# Antibody side chains at the surface of an RNase H domain

The target was an RNase H type-1 domain-containing protein from Falseniella ignava, possibly a single domain of the full protein. Its binding site combined a helical face rich in charged residues, an adjoining loop, and a strand bearing aromatic side chains.

Target sequence: MIQIYTDAAYHPVQKTAGIGIVIDGAQRYQYQYYLTDVDDNHQTEFAAAIIAMHHLKGIASPIELIQYQSDSQIVIDSIHKRYAKKERYERLLENLLRYIDAYSLFFAKWVSERDNRYADQLARQALHQAKEAIPIDQLCLRFDCDQN

Starting antibody Fv: VH: QVQLLESGGKLVKPGGSLRLSCAASGFTFRFFNMIWIRQAPGKGLEWISYISIYSGNIIYADSLMGRFTISRDNAKNSLYLQMNSLRTEDTAVYYCARRDNAFVFYPNEPYYDEHWGQGTLVTVSS VL: DIVMTQSPLSLPVTPGEPASISCRSSQSLVASDDLILLEWYLQKPGQSPQLLIYLVSNRASGVPDRFSGSGSGTDFTLKISRVEAEDAGVYYCMQALQFPYTFGGGTKVEIK

Co-folded model of the target and the binder:
Amino acid sequence: MIQIYTDAAYHPVQKTAGIGIVIDGAQRYQYQYYLTDVDDNHQTEFAAAIIAMHHLKGIASPIELIQYQSDSQIVIDSIHKRYAKKERYERLLENLLRYIDAYSLFFAKWVSERDNRYADQLARQALHQAKEAIPIDQLCLRFDCDQN
Amino acid sequence: QVQLLESGGKLVKPGGSLRLSCAASGFTFRFFNMIWIRQAPGKGLEWISYISIYSGNIIYADSLMGRFTISRDNAKNSLYLQMNSLRTEDTAVYYCARRDNAFVFYPNEPYYDEHWGQGTLVTVSS
Amino acid sequence: DIVMTQSPLSLPVTPGEPASISCRSSQSLVASDDLILLEWYLQKPGQSPQLLIYLVSNRASGVPDRFSGSGSGTDFTLKISRVEAEDAGVYYCMQALQFPYTFGGGTKVEIK
Repeated sequence: MIQIYTDAAYHPVQKTAGIGIVIDGAQRYQYQYYLTDVDDNHQTEFAAAIIAMHHLKGIASPIELIQYQSDSQIVIDSIHKRYAKKERYERLLENLLRYIDAYSLFFAKWVSERDNRYADQLARQALHQAKEAIPIDQLCLRFDCDQN
Repeated sequence: QVQLLESGGKLVKPGGSLRLSCAASGFTFRFFNMIWIRQAPGKGLEWISYISIYSGNIIYADSLMGRFTISRDNAKNSLYLQMNSLRTEDTAVYYCARRDNAFVFYPNEPYYDEHWGQGTLVTVSS
Repeated sequence: DIVMTQSPLSLPVTPGEPASISCRSSQSLVASDDLILLEWYLQKPGQSPQLLIYLVSNRASGVPDRFSGSGSGTDFTLKISRVEAEDAGVYYCMQALQFPYTFGGGTKVEIK
């Protein structure tokens, strides 16, 4: 089984976000990213999930059990319902679901902020370090998530 | 109201081919993984195939590999099972079902939704 | 493949009495603390199967509270506290931990 934790630390004034990702299986992987030109905090939580799924392709086989965890209610709810109200979240959700579609045993779980504190710490560190900025409109170019 | 309606079951000779259809209504079909299950007369249930939302993951029971092909058309809200080289042991009622493997451990309790069709009978006999 | 073994194969029950059905798996169905991939189905005479219980103990929508599931690891139980005439049919356990999904052989509940 592989467990994934994601979190984003959003700065509403600067319109930036730190991304923290943990992928825990046979080995433990952790990633940090810094995003710019972000419109809102929900966008950053979807971005964290998309980046995590990008990295998972090199780690997991299609039949492996994957448990994805986030403290973002909108991301967990959107994965479950396969629906998001706003068009920009719907596009992000579609990109995320196309990654998820490769796995036969994928389960999404909401966790409290306390139970997500390591991913939160990685996200906060990435926000404060502010290095190697990725503009949000280049997310799919950088992580190959736009399949149109 | 969620509905799944299988069709195409009939009498076929051994070695023949048959295509089953499953028409979905009352829900957003493209959001659900789909499975086929069969039940030989007087026998138990056997899972036979799985297809993911975008067909990115397709899995068959080992005993059926190479003879059956699952597919879906999300624009037509339809699931298909192409059956080739049919044998007498393939005689069964074939059910389609939507399969949700997104167990939401949302703050209070898990949520799971599943629905089966009424089945269509395939008879393979000389 | 994970083998699912049910007992009894046939269970005659007097209306209003309790019933208990056992299911055993050839390996643990525990994926994590809260992810134990065991389901129960009921197939009433002339009908398609319907989901009764998921994740060991969670009742599906519309399932009466006289139905309860329990167990962990490899041992699972479905209980009916007070059997009613409409409960007649064949009960199946199923594991969804890995492909192929596999069902128990079934338990036929008959109301006398």

All structures and binding outcomes were computer predictions, judged by how a model scored the interface, and none was measured. Numbering is sequential along each chain; antibody residues are marked VH or VL, and all others belong to the target. Each candidate was built from and compared with the baseline, the best design up to that point.

## The VH loops around Arg82 and Phe107

The first candidate carried arginine in place of VH Phe31, asparagine in place of VH Tyr54 and aspartate in place of VH Asn101. Predicted binding was greatly reduced. The original side chains had rested against target Arg82 and Tyr83, the helix around Arg98, and Phe107, respectively. The candidate could not be placed reliably on the target, so its contacts were unknown.

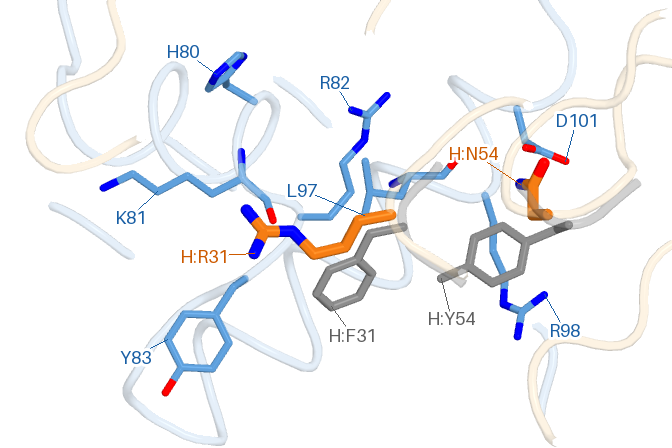
VH Tyr54 to asparagine and VH Phe31 to arginine, overlaid on the baseline pose near Arg82, Tyr83 and Arg98, with old side chains gray, new ones orange and target residues blue. Only one of the repeated predictions is pictured each time, with dashes for its possible hydrogen bonds; the text follows the consensus of the predictions, so the two can differ.

Lysine in place of VH Arg30, with proline in place of VH Asn101, was computed to be highly unfavorable. VH Arg30 had lacked a stable partner, whereas VH Asn101 had touched Phe107. Proline removes a backbone hydrogen-bond donor and may have distorted CDR-H3, although no dependable complex emerged to show this.

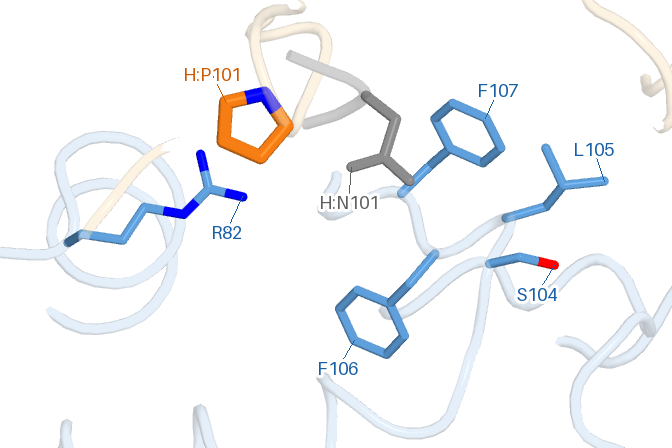
Proline in place of VH Asn101, overlaid on the baseline pose beside Arg82, Phe106 and Phe107.

Another candidate combined valine in place of VH Phe31, aspartate in place of VH Asn101 and proline in place of VH Ala102. It was far inferior by the score, and its placement was uncertain. The backbone of VH Ala102 had hydrogen-bonded to His80, an arrangement proline might disturb. All candidates so far had replaced VH Asn101, which suggested, without isolating it, that this asparagine mattered.

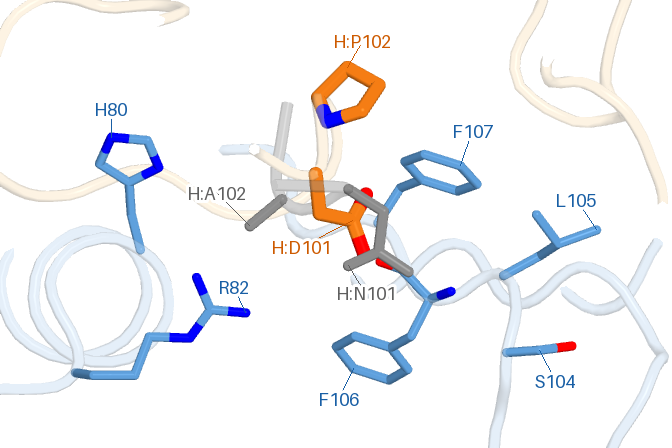
Aspartate in place of VH Asn101 and proline in place of VH Ala102, overlaid on the baseline pose near His80, Arg82 and Phe107.

## His80 and the helix facing CDR-H2

Leucine in place of both VH Val104 and VH Tyr111 was predicted to diminish binding. Both positions stayed against His80, and VH Leu104 also reached Ile76 and Asp77. The wider contact brought no net benefit, perhaps because it set a nonpolar group beside an acid, or because His80 was better matched by a ring at VH position 111.

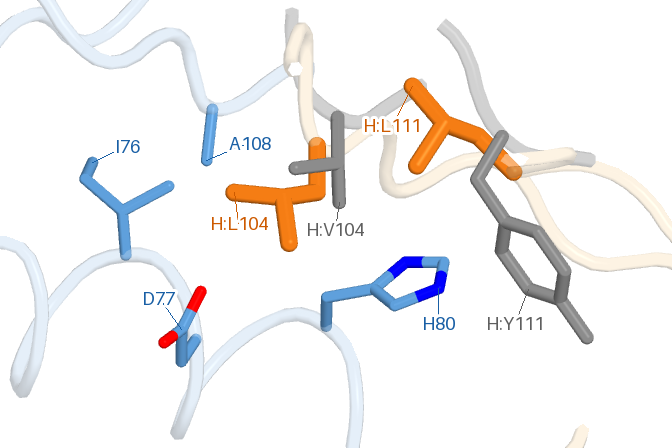
Leucines in place of VH Val104 and VH Tyr111, with target Ile76, Asp77 and His80.

With serine in place of VH Ile53, arginine in place of VH Tyr54 and leucine in place of VL Ala96, predicted binding was essentially unchanged. The serine hydrogen-bonded to target Asp101, while the arginine gave up the tyrosine's packing and approached the similarly charged Arg98. The antibody shifted, so that Asp101 lost its bonds to VH Ser52 and VH Gly56 but bonded to VH Asn101. Gains and losses may have cancelled, and the starting design remained the baseline.

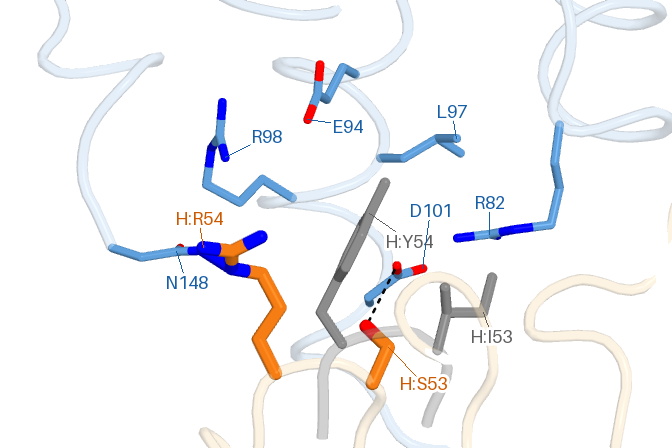
Arginine in place of VH Tyr54 and serine in place of VH Ile53, near target Leu97, Arg98 and Asp101.

Glutamate in place of VH Gly56, arginine in place of VH Asn57 and isoleucine in place of VL Leu35 were together predicted to boost binding greatly. The arginine kept the asparagine's contact with Ser104 and added a hydrogen bond to it. The glutamate lost the glycine's backbone bond to Asp101, and the isoleucine stayed against Phe107.

The antibody also repositioned. VH Arg30 formed salt bridges with Glu90 and Glu94, and VH Phe31 reached Glu90, while VH Ser52 lost its bonds to Asp101 and VH Ile53 left Arg82. Better charge pairing along the helix plausibly contributed, though no single change could be credited. All three entered the baseline.

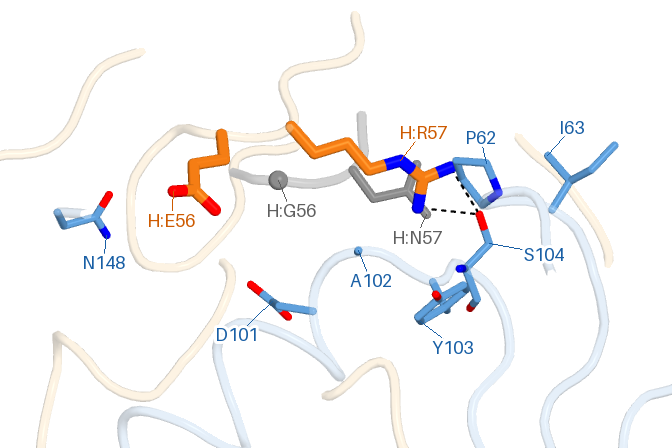
Arginine in place of VH Asn57 and glutamate in place of VH Gly56, near target Asp101 and Ser104.

A candidate with tyrosine in place of VH Phe103 and histidine in place of VH Tyr111 was superior by the score, and both changes were kept. Like the phenylalanine, VH Tyr103 lay against Phe107 and paired its backbone with those of Phe106 and Ala108. VH His111 preserved the contact with His80. Both positions retained rings and the same partners, so the contacts did not explain the gain.

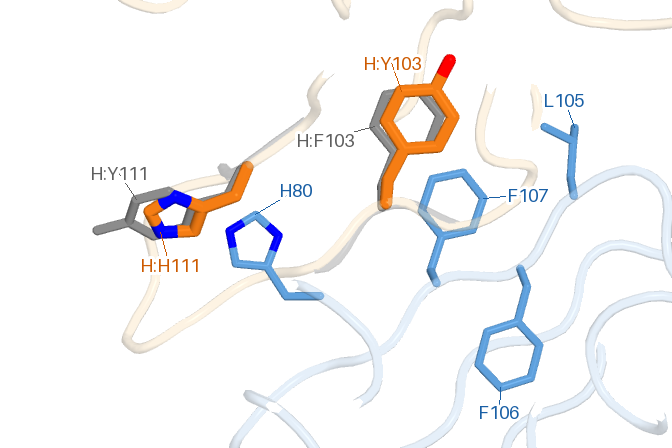
Tyrosine in place of VH Phe103 and histidine in place of VH Tyr111, with target His80, Phe106 and Phe107.

## Around Asp101 and the VL edge

Arginine in place of both VH Asn33 and VH Ile53, with phenylalanine in place of VL Ser32, was computed to be strongly unfavorable. VH Arg33 lost the asparagine's hydrogen bond to Asp101. VH Arg53 formed a salt bridge with that acid but came close to the positive Arg82, and VL Phe32 extended from Met1 to Leu65, Gln67 and Phe107. Meanwhile, VH Phe31 lost its backbone bond to Arg82, and VH Asn101 its bonds to the target backbone at Ile100 and Tyr103. The bulkier residues seemed to gain contacts at the expense of established ones.

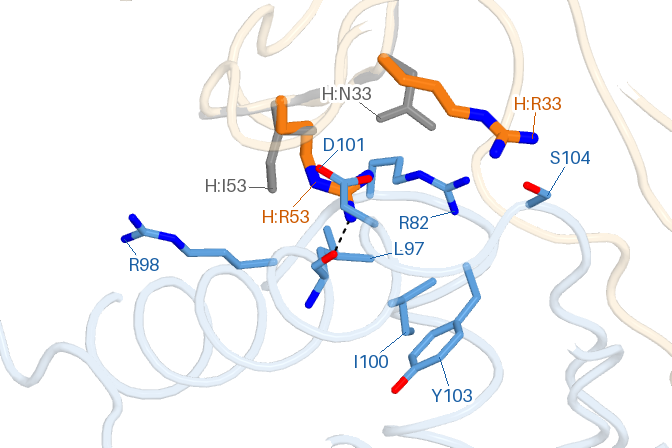
Arginines in place of VH Ile53 and VH Asn33, near target Arg82, Leu97 and Asp101.

Predicted binding was reduced by phenylalanine in place of VH Tyr50 together with methionine in place of VL Leu97. The tyrosine's faint contact with Asp101 disappeared, while the methionine, like the leucine, only grazed Leu105. The cost may have been indirect, since VH Arg30 lost its bridge to Glu94 and VH Asn101 its backbone pairing with Phe106.

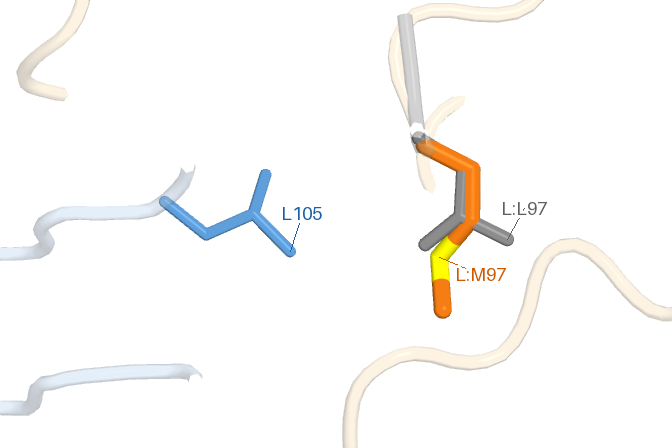
Methionine in place of VL Leu97, beside target Leu105.

Asparagine in place of VH Phe32, with glycine in place of both VH Asn33 and VL Ser32, improved predicted binding. VH Asn32 still lay against Arg82, so that contact did not require a ring. VH Gly33 gave up the hydrogen bond to Asp101, and the bridge from VH Arg30 to Glu94 was also lost. VL Gly32 only brushed Met1, which now met VL Asp33. Smaller residues may have let the loops settle more easily, although the contacts offered no clear cause. All three changes were carried forward.

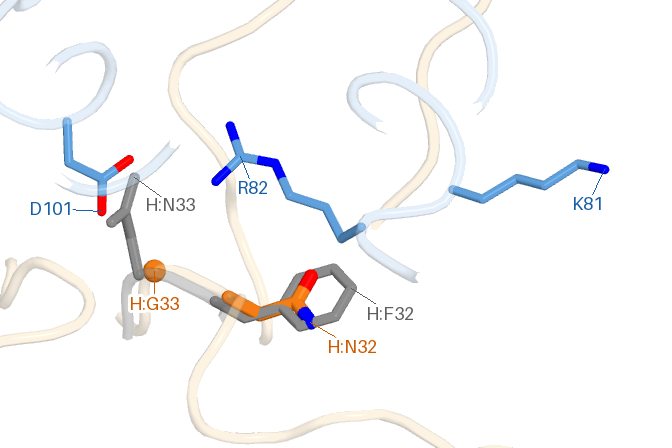
Asparagine in place of VH Phe32 and glycine in place of VH Asn33, near target Arg82 and Asp101.

## The partners of Arg82 and the flanking aromatic residues

The next candidate had glutamine in place of VH Asp100, asparagine in place of VH Tyr106 and methionine in place of VL Leu97. It was predicted to diminish binding sharply. Neutral glutamine could not keep the aspartate's salt bridge to Arg82. VH Asn106 still hydrogen-bonded to Asp77 but lost the ring's packing against Ile76 and Trp110, while the methionine remained peripheral. Either the missing charge or the missing aromatic surface could have been responsible.

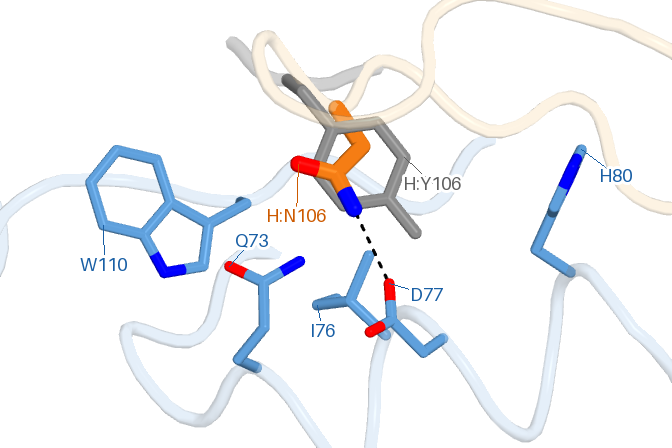
Asparagine in place of VH Tyr106, with target Ile76, Asp77 and Trp110.

Leucine in place of VH Tyr50, glutamate in place of VH Asp100 and serine in place of VH His111 gave a candidate far inferior by the score. The glutamate preserved the bridge to Arg82, but its longer side chain lay near target Asp101, suggesting that the position of the charge mattered too. The serine exchanged packing against His80 for a hydrogen bond, and the leucine found no lasting partner; either may have added to the cost.

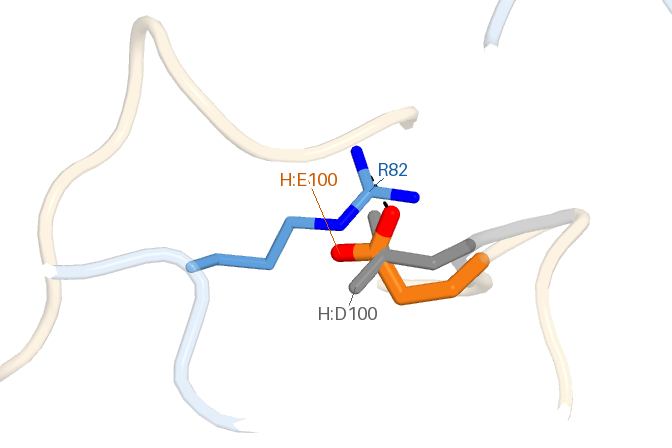
Glutamate in place of VH Asp100, beside target Arg82.

Aspartate in place of VH Asn32 and glutamine in place of VH Tyr54 greatly reduced predicted binding. The aspartate touched Arg82 without forming a salt bridge. The tyrosine had hydrogen-bonded to Glu94 and lain across Glu94, Arg98 and Gln147, of which glutamine retained only Arg98. That loss was a plausible cause, although an earlier candidate had tolerated arginine there in a different pose.

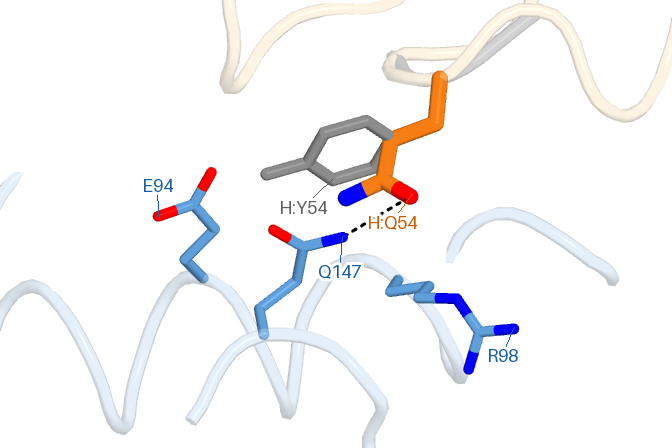
Glutamine in place of VH Tyr54, with target Glu94, Arg98 and Gln147.

## The aromatic strand and the margins of the site

Glycine in place of VH Ser52, tyrosine in place of VH Phe105 and lysine in place of VL Leu37 were computed to be very unfavorable as a set. The tyrosine kept the phenylalanine's packing against Phe107 and Lys109 and its backbone pairing with Ala108 and Trp110. The glycine largely withdrew from Asp101, and the lysine brought a charged side chain against nonpolar Leu105, probably a poor match. Although some contacts appeared elsewhere, VH Asn101 lost its hydrogen bonds to Arg82 and the Ile100 backbone.

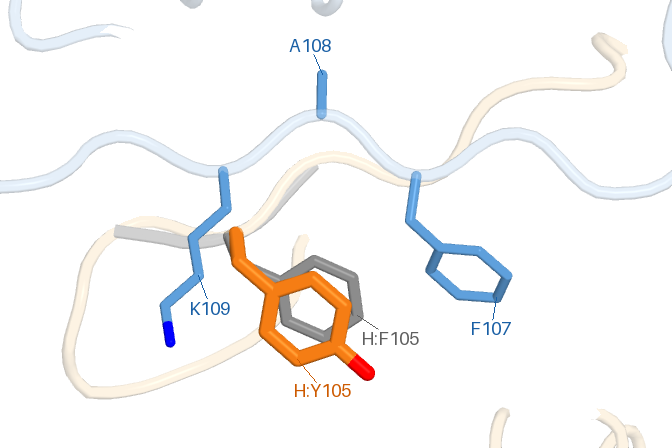
Tyrosine in place of VH Phe105, with target Phe107, Ala108 and Lys109.

With aspartate in place of VH Asn32, phenylalanine in place of VH Tyr50 and serine in place of VL Ala96, predicted binding fell steeply. The latter two positions remained marginal, but VH Asp32 now scarcely reached Arg82. Packing was also lost between VH Asp100 and Arg82, and between VH Arg57 and Ser104. Both candidates containing VH Asp32 had thus fared poorly, suggesting that an extra acid did not suit an arginine already paired with VH Asp100.

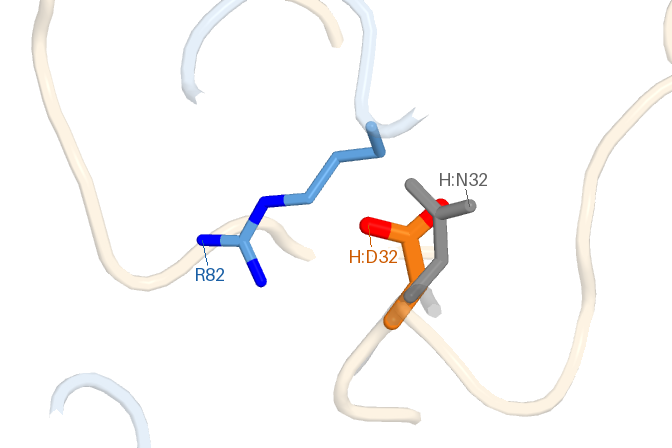
Aspartate in place of VH Asn32, beside target Arg82.

Valine in place of VH Glu56 and methionine in place of VL Ile35 left predicted binding about the same, and the baseline was retained. The valine lost a contact that the glutamate had by then made with Arg98, while the methionine stayed against Phe107. VH Pro107 reached Lys109 as VL Asp33 left Met1. Both changed positions appeared tolerant, with leucine, isoleucine and methionine all able to meet Phe107 from VL position 35.

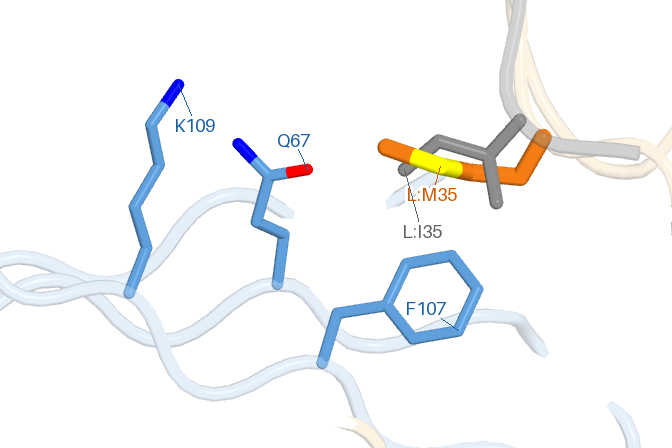
Methionine in place of VL Ile35, with target Gln67, Phe107 and Lys109.

## The interface as a whole

The best design was the baseline established by the candidate with two new glycines, and by the score it was far superior to the start. It carried Asn32, Gly33, Glu56, Arg57, Tyr103 and His111 in VH, with Gly32 and Ile35 in VL, and its interface was predicted with confidence.

Final design: VH: QVQLLESGGKLVKPGGSLRLSCAASGFTFRFNGMIWIRQAPGKGLEWISYISIYSERIIYADSLMGRFTISRDNAKNSLYLQMNSLRTEDTAVYYCARRDNAYVFYPNEPHYDEHWGQGTLVTVSS VL: DIVMTQSPLSLPVTPGEPASISCRSSQSLVAGDDIILLEWYLQKPGQSPQLLIYLVSNRASGVPDRFSGSGSGTDFTLKISRVEAEDAGVYYCMQALQFPYTFGGGTKVEIK

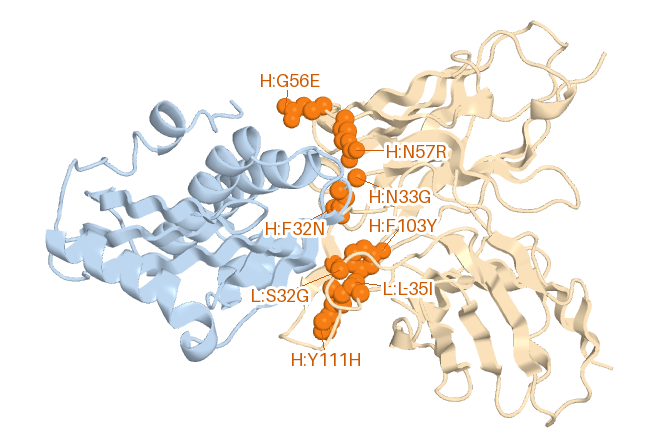
The final complex, with the target pale blue, the antibody pale orange and side chains that differ from the start as orange spheres.

The predictions favored a CDR-H3 that paired its backbone with the target strand from Phe106 to Trp110. Aromatic residues at VH positions 103, 105 and 106 covered Phe107, Lys109 and Trp110, and a ring at VH position 111 met His80. Beside Arg82, the preferred arrangement was a short acid at VH position 100, a hydrogen-bonding asparagine at VH position 101 and a neutral residue at VH position 32.

Along the helical face, the favored design paired VH Arg30 with Glu90 and laid nonpolar or aromatic side chains at VH positions 31, 53 and 54 against the surface. VH Arg57 bonded to nearby Ser104, and nonpolar residues at VL positions 35 and 37 covered Phe107 and Leu105.

Because changes always came in groups, these preferences remained inferences. Within that limit, the predictions argued against replacing VH Asn101, neutralizing or lengthening VH Asp100, crowding Arg82 with further charges, removing the ring of VH Tyr106, or setting a charge against Leu105.